# Nanobody recognition of a rhodanese domain

A tryptophan, with its broad indole ring, is the landmark of the site considered here. It lies in a helix of a rhodanese domain-containing protein from Pseudomonadota, and the binder facing it is a nanobody. Every structure and binding effect described is inferred by computation, not observed in an experiment.

Target sequence: MNRITSCELMEWQTAGRSFTLLDVRREAVRAADAAVIADAHWLDPESVLRWKDSVPRDRPVVLYCAHGHEISQGIAATLEAMGLDARYLVDGFSGWRDAGRPTQGL

Starting nanobody: QVQLVESGGGLVQAGDSLRLSCAASGRTFSRDSMGWFRQALGKEREFVAVILLIFGSTYYTDSVKGRFTISRDNAKNTVYLQMNSLKPEDTAVYYCARGSNLNLKELTEESEYDYWGQGTQVTVSS

The predicted pose of the binder on its target:
Amino acid sequence: MNRITSCELMEWQTAGRSFTLLDVRREAVRAADAAVIADAHWLDPESVLRWKDSVPRDRPVVLYCAHGHEISQGIAATLEAMGLDARYLVDGFSGWRDAGRPTQGL
Amino acid sequence: QVQLVESGGGLVQAGDSLRLSCAASGRTFSRDSMGWFRQALGKEREFVAVILLIFGSTYYTDSVKGRFTISRDNAKNTVYLQMNSLKPEDTAVYYCARGSNLNLKELTEESEYDYWGQGTQVTVSS
Repeated sequence: MNRITSCELMEWQTAGRSFTLLDVRREAVRAADAAVIADAHWLDPESVLRWKDSVPRDRPVVLYCAHGHEISQGIAATLEAMGLDARYLVDGFSGWRDAGRPTQGL
Repeated sequence: QVQLVESGGGLVQAGDSLRLSCAASGRTFSRDSMGWFRQALGKEREFVAVILLIFGSTYYTDSVKGRFTISRDNAKNTVYLQMNSLKPEDTAVYYCARGSNLNLKELTEESEYDYWGQGTQVTVSS
């Protein structure tokens, strides 16, 4: 299962690389944080079976949850088993924010 | 309150092309799906194509694959259906519809769509 650091993700965004960014925090956690990473699309982690087949296969997908633990890693493993280049963000949204990386409001 | 307005229909000859537009007004979300359905005279309304606004992913009924292309312009809140190599059997009223499901294969069902346009007539003469 591939991972990506907040530094690497920032480099991808700055370079304008083509990738899909998915915010898979539970809805209440996302609302409590009240912030997102730019260009992230929120998808409900409880509904992964309804959306997993629709994730584009022609570019990497990066997933983040709150801390980079079981939710984002589990979904990344599921997508990787389907043949996607799926990576989870190390330390999740909390690590991104703690590193001083830019966020956007909800 | 979402309103969908189709345009671009008309009378054409077999082999011609047409481009349909579906302009959405009101609140739209990136997680929305937008579909095209069609209803020929005396027949049930049937699925044609769908696009997921979040990903740009598409799905088509078999009879239009390779001939029709669904696309989006998020800045204009508009979805397009480019119809090439038209056949008389493509004659129908074409409806634009909006739903929130992200499963492309489930989106072939009318019940997955909450909002519908009034339709635009496409007539293909032999």

Residues are numbered sequentially along each chain, without an antibody numbering scheme. On the target, that tryptophan is W51, with R50 and S54 as helical neighbours. T20 and L22 come from a strand, and H41, W42, L43, S47, V55 and P56 from loops.

In the starting binder, R31 of CDR1 rests against the target's W42. In CDR2, I54 meets the target's H41 and L43, while F55 lies against its T20, L22, S54, V55 and P56. In CDR3, N101 hydrogen-bonds to the target's R50, and L102 contacts W51 and makes a backbone hydrogen bond to S54. Each trial mutates the running best, initially this design.

## Trial 1: S30N and R31S

Upon S30N and R31S, the complex with the target is predicted to form less readily. In CDR1, S30 only grazes the target's H41, whereas R31 lies against W42. The variant has no reliable pose. Serine cannot cover an indole ring as arginine can, which may explain the loss, although the two mutations are not separated. Neither is kept.

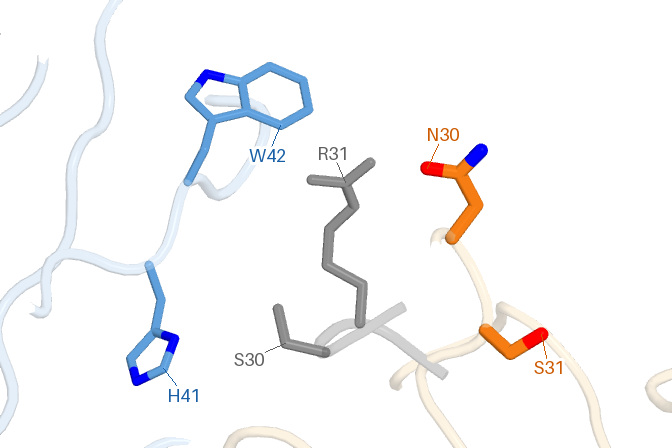
S30N and R31S laid onto the earlier pose near the target's H41 and W42, with old side chains gray, new ones orange and target residues blue. These views use one predicted model apiece and draw its polar contacts as dashes; the text follows the consensus of the predictions, so the two can differ.

## Trial 2: R31N and S57K

The binder with R31N and S57K is expected to roughly match the running best. N31 gives up the target's W42 and merely brushes L43. In CDR2, where S57 has only glancing contact with the target's S54 and P56, K57 leans on S54 and hydrogen-bonds to its backbone. The binder's F55 also loses the target's T20. Gains and losses may cancel, and the starting design stays.

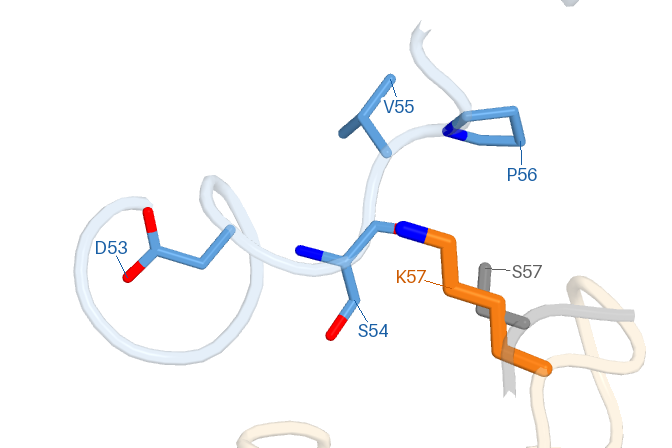
S57K beside the target's D53, S54, V55 and P56.

## Trial 3: L102F

After L102F, the binder is predicted to bind more loosely. The CDR3 leucine fits against the target's W51 while its backbone bonds to S54, but with phenylalanine no dependable pose emerges. Both side chains are hydrophobic, so the difficulty is plausibly one of shape, a rigid ring replacing a compact branch. L102 remains.

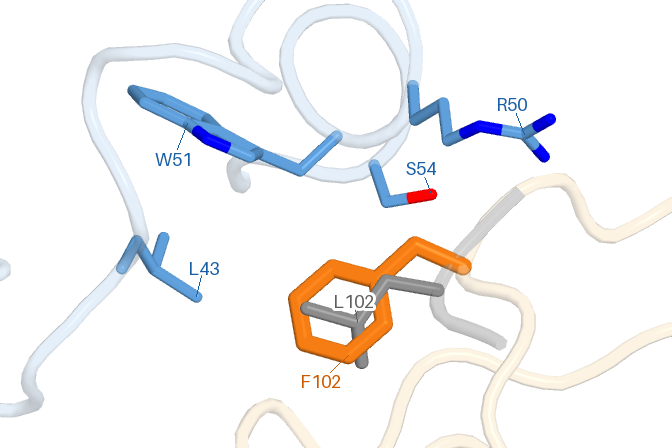
L102F among the target's L43, R50, W51 and S54.

## Trial 4: N101G and L107G

With N101G and L107G, both in CDR3, the modelled complex forms more readily. G101 gives up the asparagine's hydrogen bond to the target's R50, and position 107 has no lasting target contact before or after. The gains appear next door: the binder's L102 now rests against R50, and N103 hydrogen-bonds to that arginine's backbone.

Glycine allows backbone angles that other residues resist, so the loop may settle more closely on the helix. Neither mutation can be credited alone, and both are carried forward.

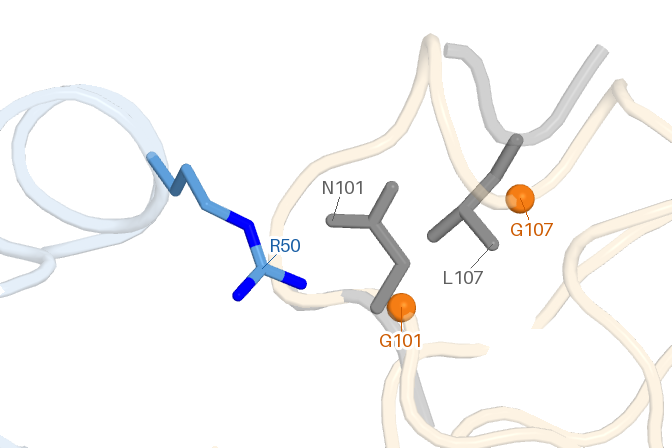
N101G and L107G, shown with the target's R50.

## Trial 5: L102F

The binder with L102F, now on the glycine-bearing loop, is predicted to underperform the running best by a wide margin. By this stage the leucine contacts both R50 and W51 of the target and retains its backbone bond to S54. Phenylalanine again yields no credible pose, suggesting that the glycines do not make the ring easier to accommodate. The mutation is dropped.

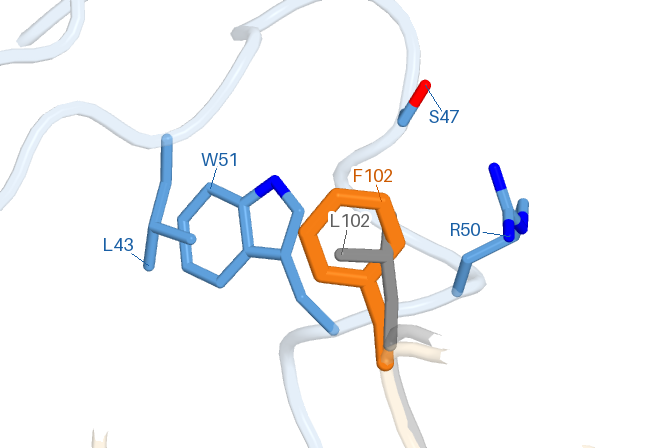
L102F near the target's L43, S47, R50 and W51.

## Trial 6: F55E and N103D

After F55E and N103D, the binder is expected to bind far more loosely. Its F55 covers a largely nonpolar patch formed by the target's T20, L22, L43, S54, V55 and P56, and N103 bonds to the backbone of R50. The variant cannot be placed with confidence.

Burying a carboxylate among hydrocarbon side chains is costly, and aspartate lacks asparagine's side-chain hydrogen-bond donor. Either could contribute, and both mutations are discarded.

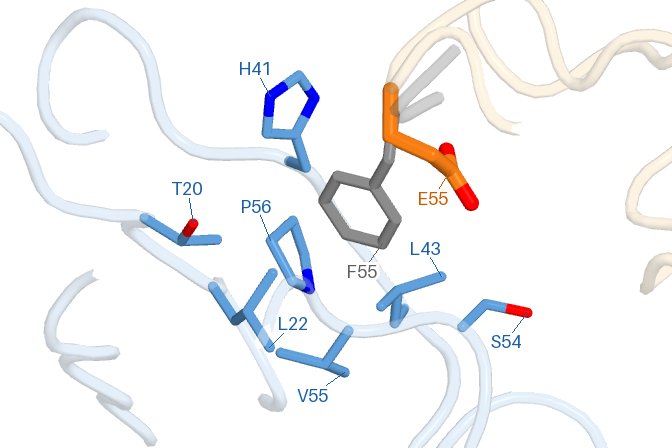
F55E laid onto the earlier pose, among the target's T20, L22, H41, L43, S54, V55 and P56.

## Trial 7: I54E and L102I

Upon I54E and L102I, the complex is computed to form much less readily. The binder's I54 sits against the target's H41 and L43, and L102 against R50 and W51, but the variant has no trustworthy pose. Glutamate brings charge to a hydrophobic contact, while isoleucine moves the branch point next to a backbone that bonds to the target's S54. Their separate effects are unknown, and neither is retained.

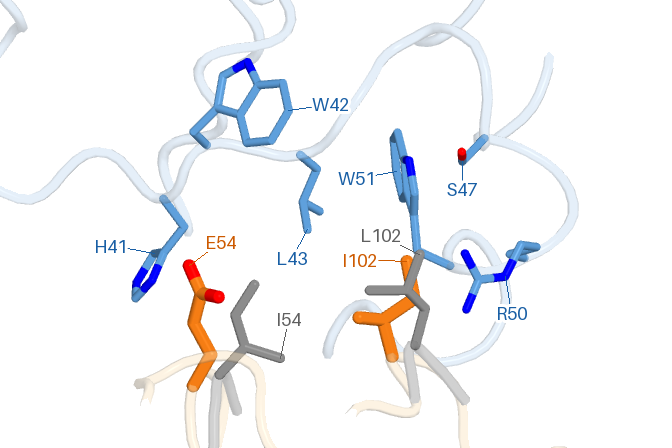
I54E and L102I with the target's H41, W42, L43, S47, R50 and W51.

## Trial 8: S57N

The binder with S57N is predicted to outbind the running best. Serine scarcely reaches the target's S54, whereas asparagine lies against it and hydrogen-bonds to its backbone. Lysine makes the same contacts in trial 2, so a longer side chain with a donor group seems to suit this CDR2 position. Here the gain comes without an accompanying change at R31, and N57 is carried forward.

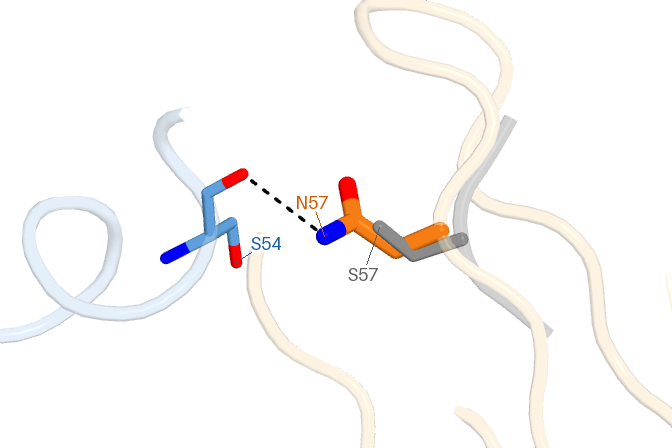
S57N next to the target's S54.

## Trial 9: F29S

After F29S, the binder is predicted to bind more tightly. Neither phenylalanine nor serine at this CDR1 position makes persistent contact with the target. The new interaction is in CDR3, where the backbone of S100 hydrogen-bonds to the target's R50. Removing a bulky ring may let the loops rearrange, but the contacts do not show how. S29 joins the running best.

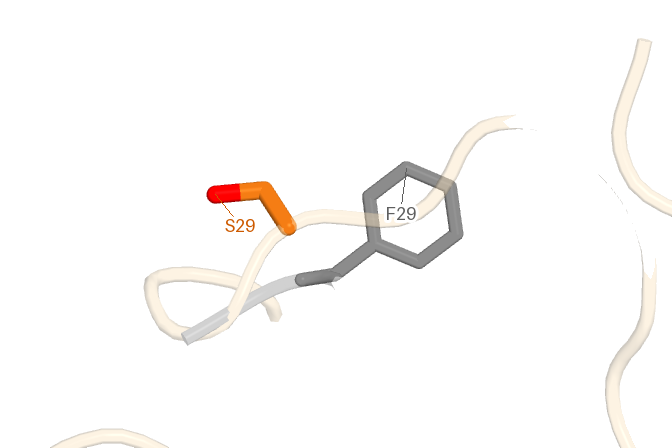
F29S, with no target residue close enough to be drawn.

## Trial 10: E106T

With E106T, the modelled complex forms far less readily. In the running best, E106 of CDR3 makes a salt bridge with the target's R50. Threonine, shorter and uncharged, has no stable target contact. The binder's L102 also loses R50, and N57 no longer rests against the target's S54. The ion pair probably helps hold the arginine and the surrounding loops in register. E106 stays.

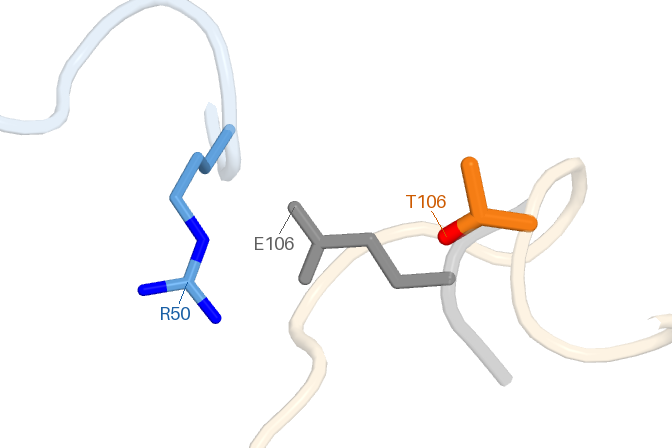
E106T and the target's R50.

## Trial 11: G101W

The binder with G101W is expected to fall far short of the running best. Glycine only skims the target's R50, whereas tryptophan makes a backbone hydrogen bond to it and lies against W51. However, the binder's L102 loses its side-chain contact with both residues, and S100 loses its backbone bond to R50. The large ring appears to gain its contacts by displacing its neighbours. G101 is kept.

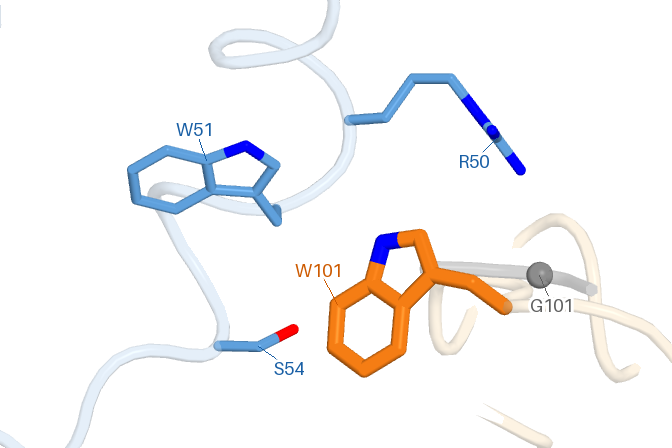
G101W facing the target's R50, W51 and S54.

## Trial 12: L52F

After L52F, the binder is computed to bind more loosely. This CDR2 leucine makes only slight contact with the target's S54, and phenylalanine makes none that lasts. Meanwhile the binder's N57 loses both its close fit and its hydrogen bond to S54. Position 52 may matter mainly by supporting the loop that presents N57, and leucine is retained.

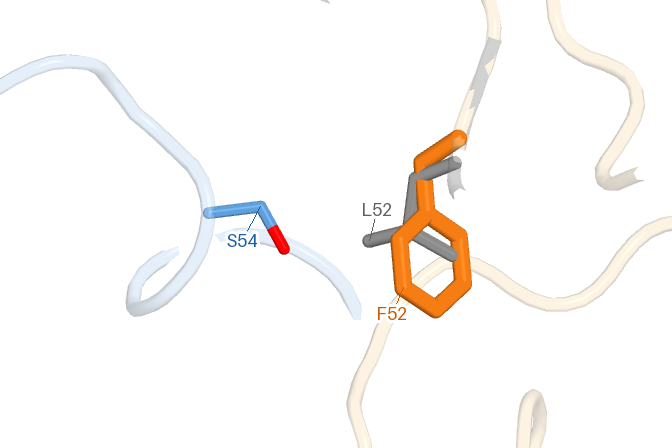
L52F near the target's S54.

## Trial 13: L102H

Upon L102H, the complex is predicted to form less readily. Histidine preserves the leucine's contacts with the target's R50 and W51 and the backbone bond to S54, and it adds a hydrogen bond to R50. Yet the binder's S100 loses its own backbone bond to that arginine. The exchange is evidently no bargain, perhaps because this ring, like phenylalanine's, fits less well than leucine. L102 stays.

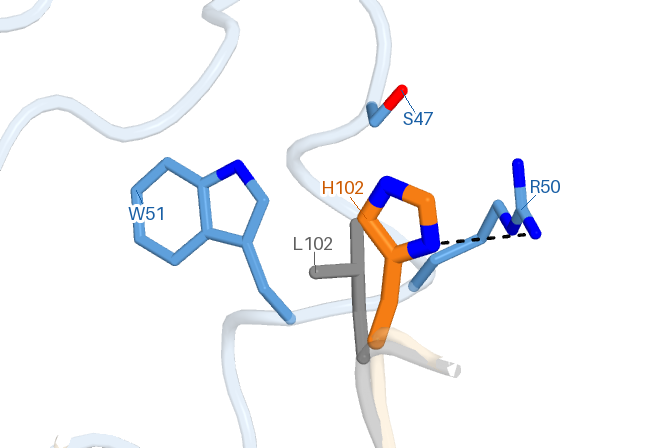
L102H beside the target's S47, R50 and W51.

## Trial 14: F55L

The binder with F55L is predicted to trail the running best badly. Leucine still meets the target's L43, S54 and V55, but loses T20, L22, H41 and P56, all of which the phenylalanine reaches. The binder's L102 also loses its backbone bond to S54. Hydrophobic character alone seems insufficient here, since the patch appears to need the breadth of the ring. F55 is kept.

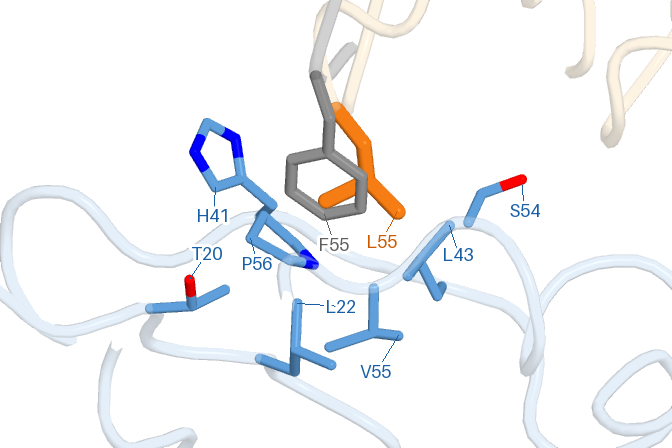
F55L among the target's T20, L22, H41, L43, S54, V55 and P56.

## Trial 15: I54L and F55P

After I54L and F55P, the binder is expected to bind much more weakly. The original CDR2 pair spans the target's H41, L43 and the adjoining nonpolar patch, whereas the variant finds no convincing pose. Proline removes the aromatic surface and constrains the backbone, a plausible cause given trial 14, though I54L may also contribute. Both are dropped.

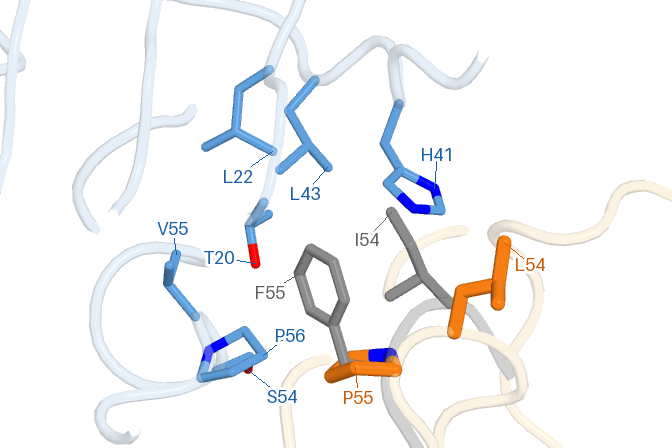
I54L and F55P laid onto the earlier pose, with the target's T20, L22, H41, L43, S54, V55 and P56.

## Trial 16: G101K and L102F

With G101K and L102F, the computed complex forms far less readily. Where glycine hardly meets the target's R50, lysine puts a positive charge close to it. F102 keeps the leucine's contacts and also reaches the target's L43, but the binder's S100 loses its backbone bond to R50. Repulsion and crowding may both be involved, and L102F is already unfavorable alone. Neither mutation is adopted.

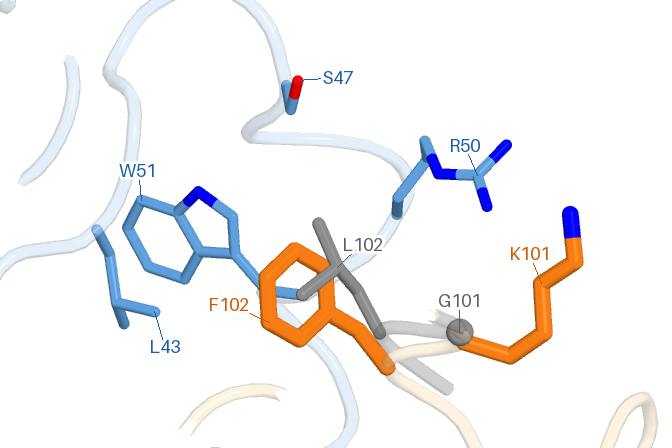
G101K and L102F near the target's L43, S47, R50 and W51.

## The resulting design

The best design comes from trial 9 and carries F29S, S57N, N101G and L107G. It is predicted to bind far better than the starting nanobody, with a confidently modelled interface.

Final nanobody: QVQLVESGGGLVQAGDSLRLSCAASGRTSSRDSMGWFRQALGKEREFVAVILLIFGNTYYTDSVKGRFTISRDNAKNTVYLQMNSLKPEDTAVYYCARGSGLNLKEGTEESEYDYWGQGTQVTVSS

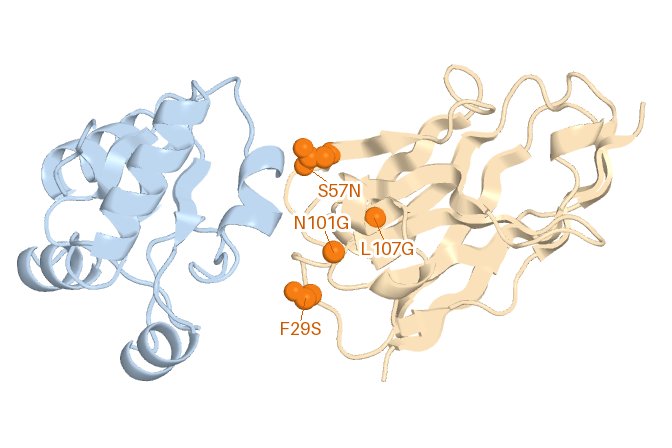
The final complex, with the target pale blue, the binder pale orange and the side chains that differ from the start as orange spheres.

## What this target wants

The predictions favor a broad aromatic side chain at binder position 55, covering the target's patch around T20, L22, L43, V55 and P56. Beside it, they favor keeping I54 against the target's H41 and L43, and R31 against W42, although these positions are only tested in paired mutations. A hydrogen-bond donor, asparagine, suits position 57 opposite the target's S54, with leucine at 52 apparently supporting it.

Along the target's helix, they favor leucine at binder position 102 against R50 and W51, and glutamate at 106 to pair with R50. The binder's S100 and N103 supply further hydrogen bonds to that arginine. The preferred design also has serine at 29 and glycines at 101 and 107, which probably act through loop shape.

The changes to avoid are a smaller or charged residue at 55, a ring at 52 or 102, bulk or positive charge at 101, and loss of the acid at 106. In these models, a new contact is worth little when it costs its neighbours theirs.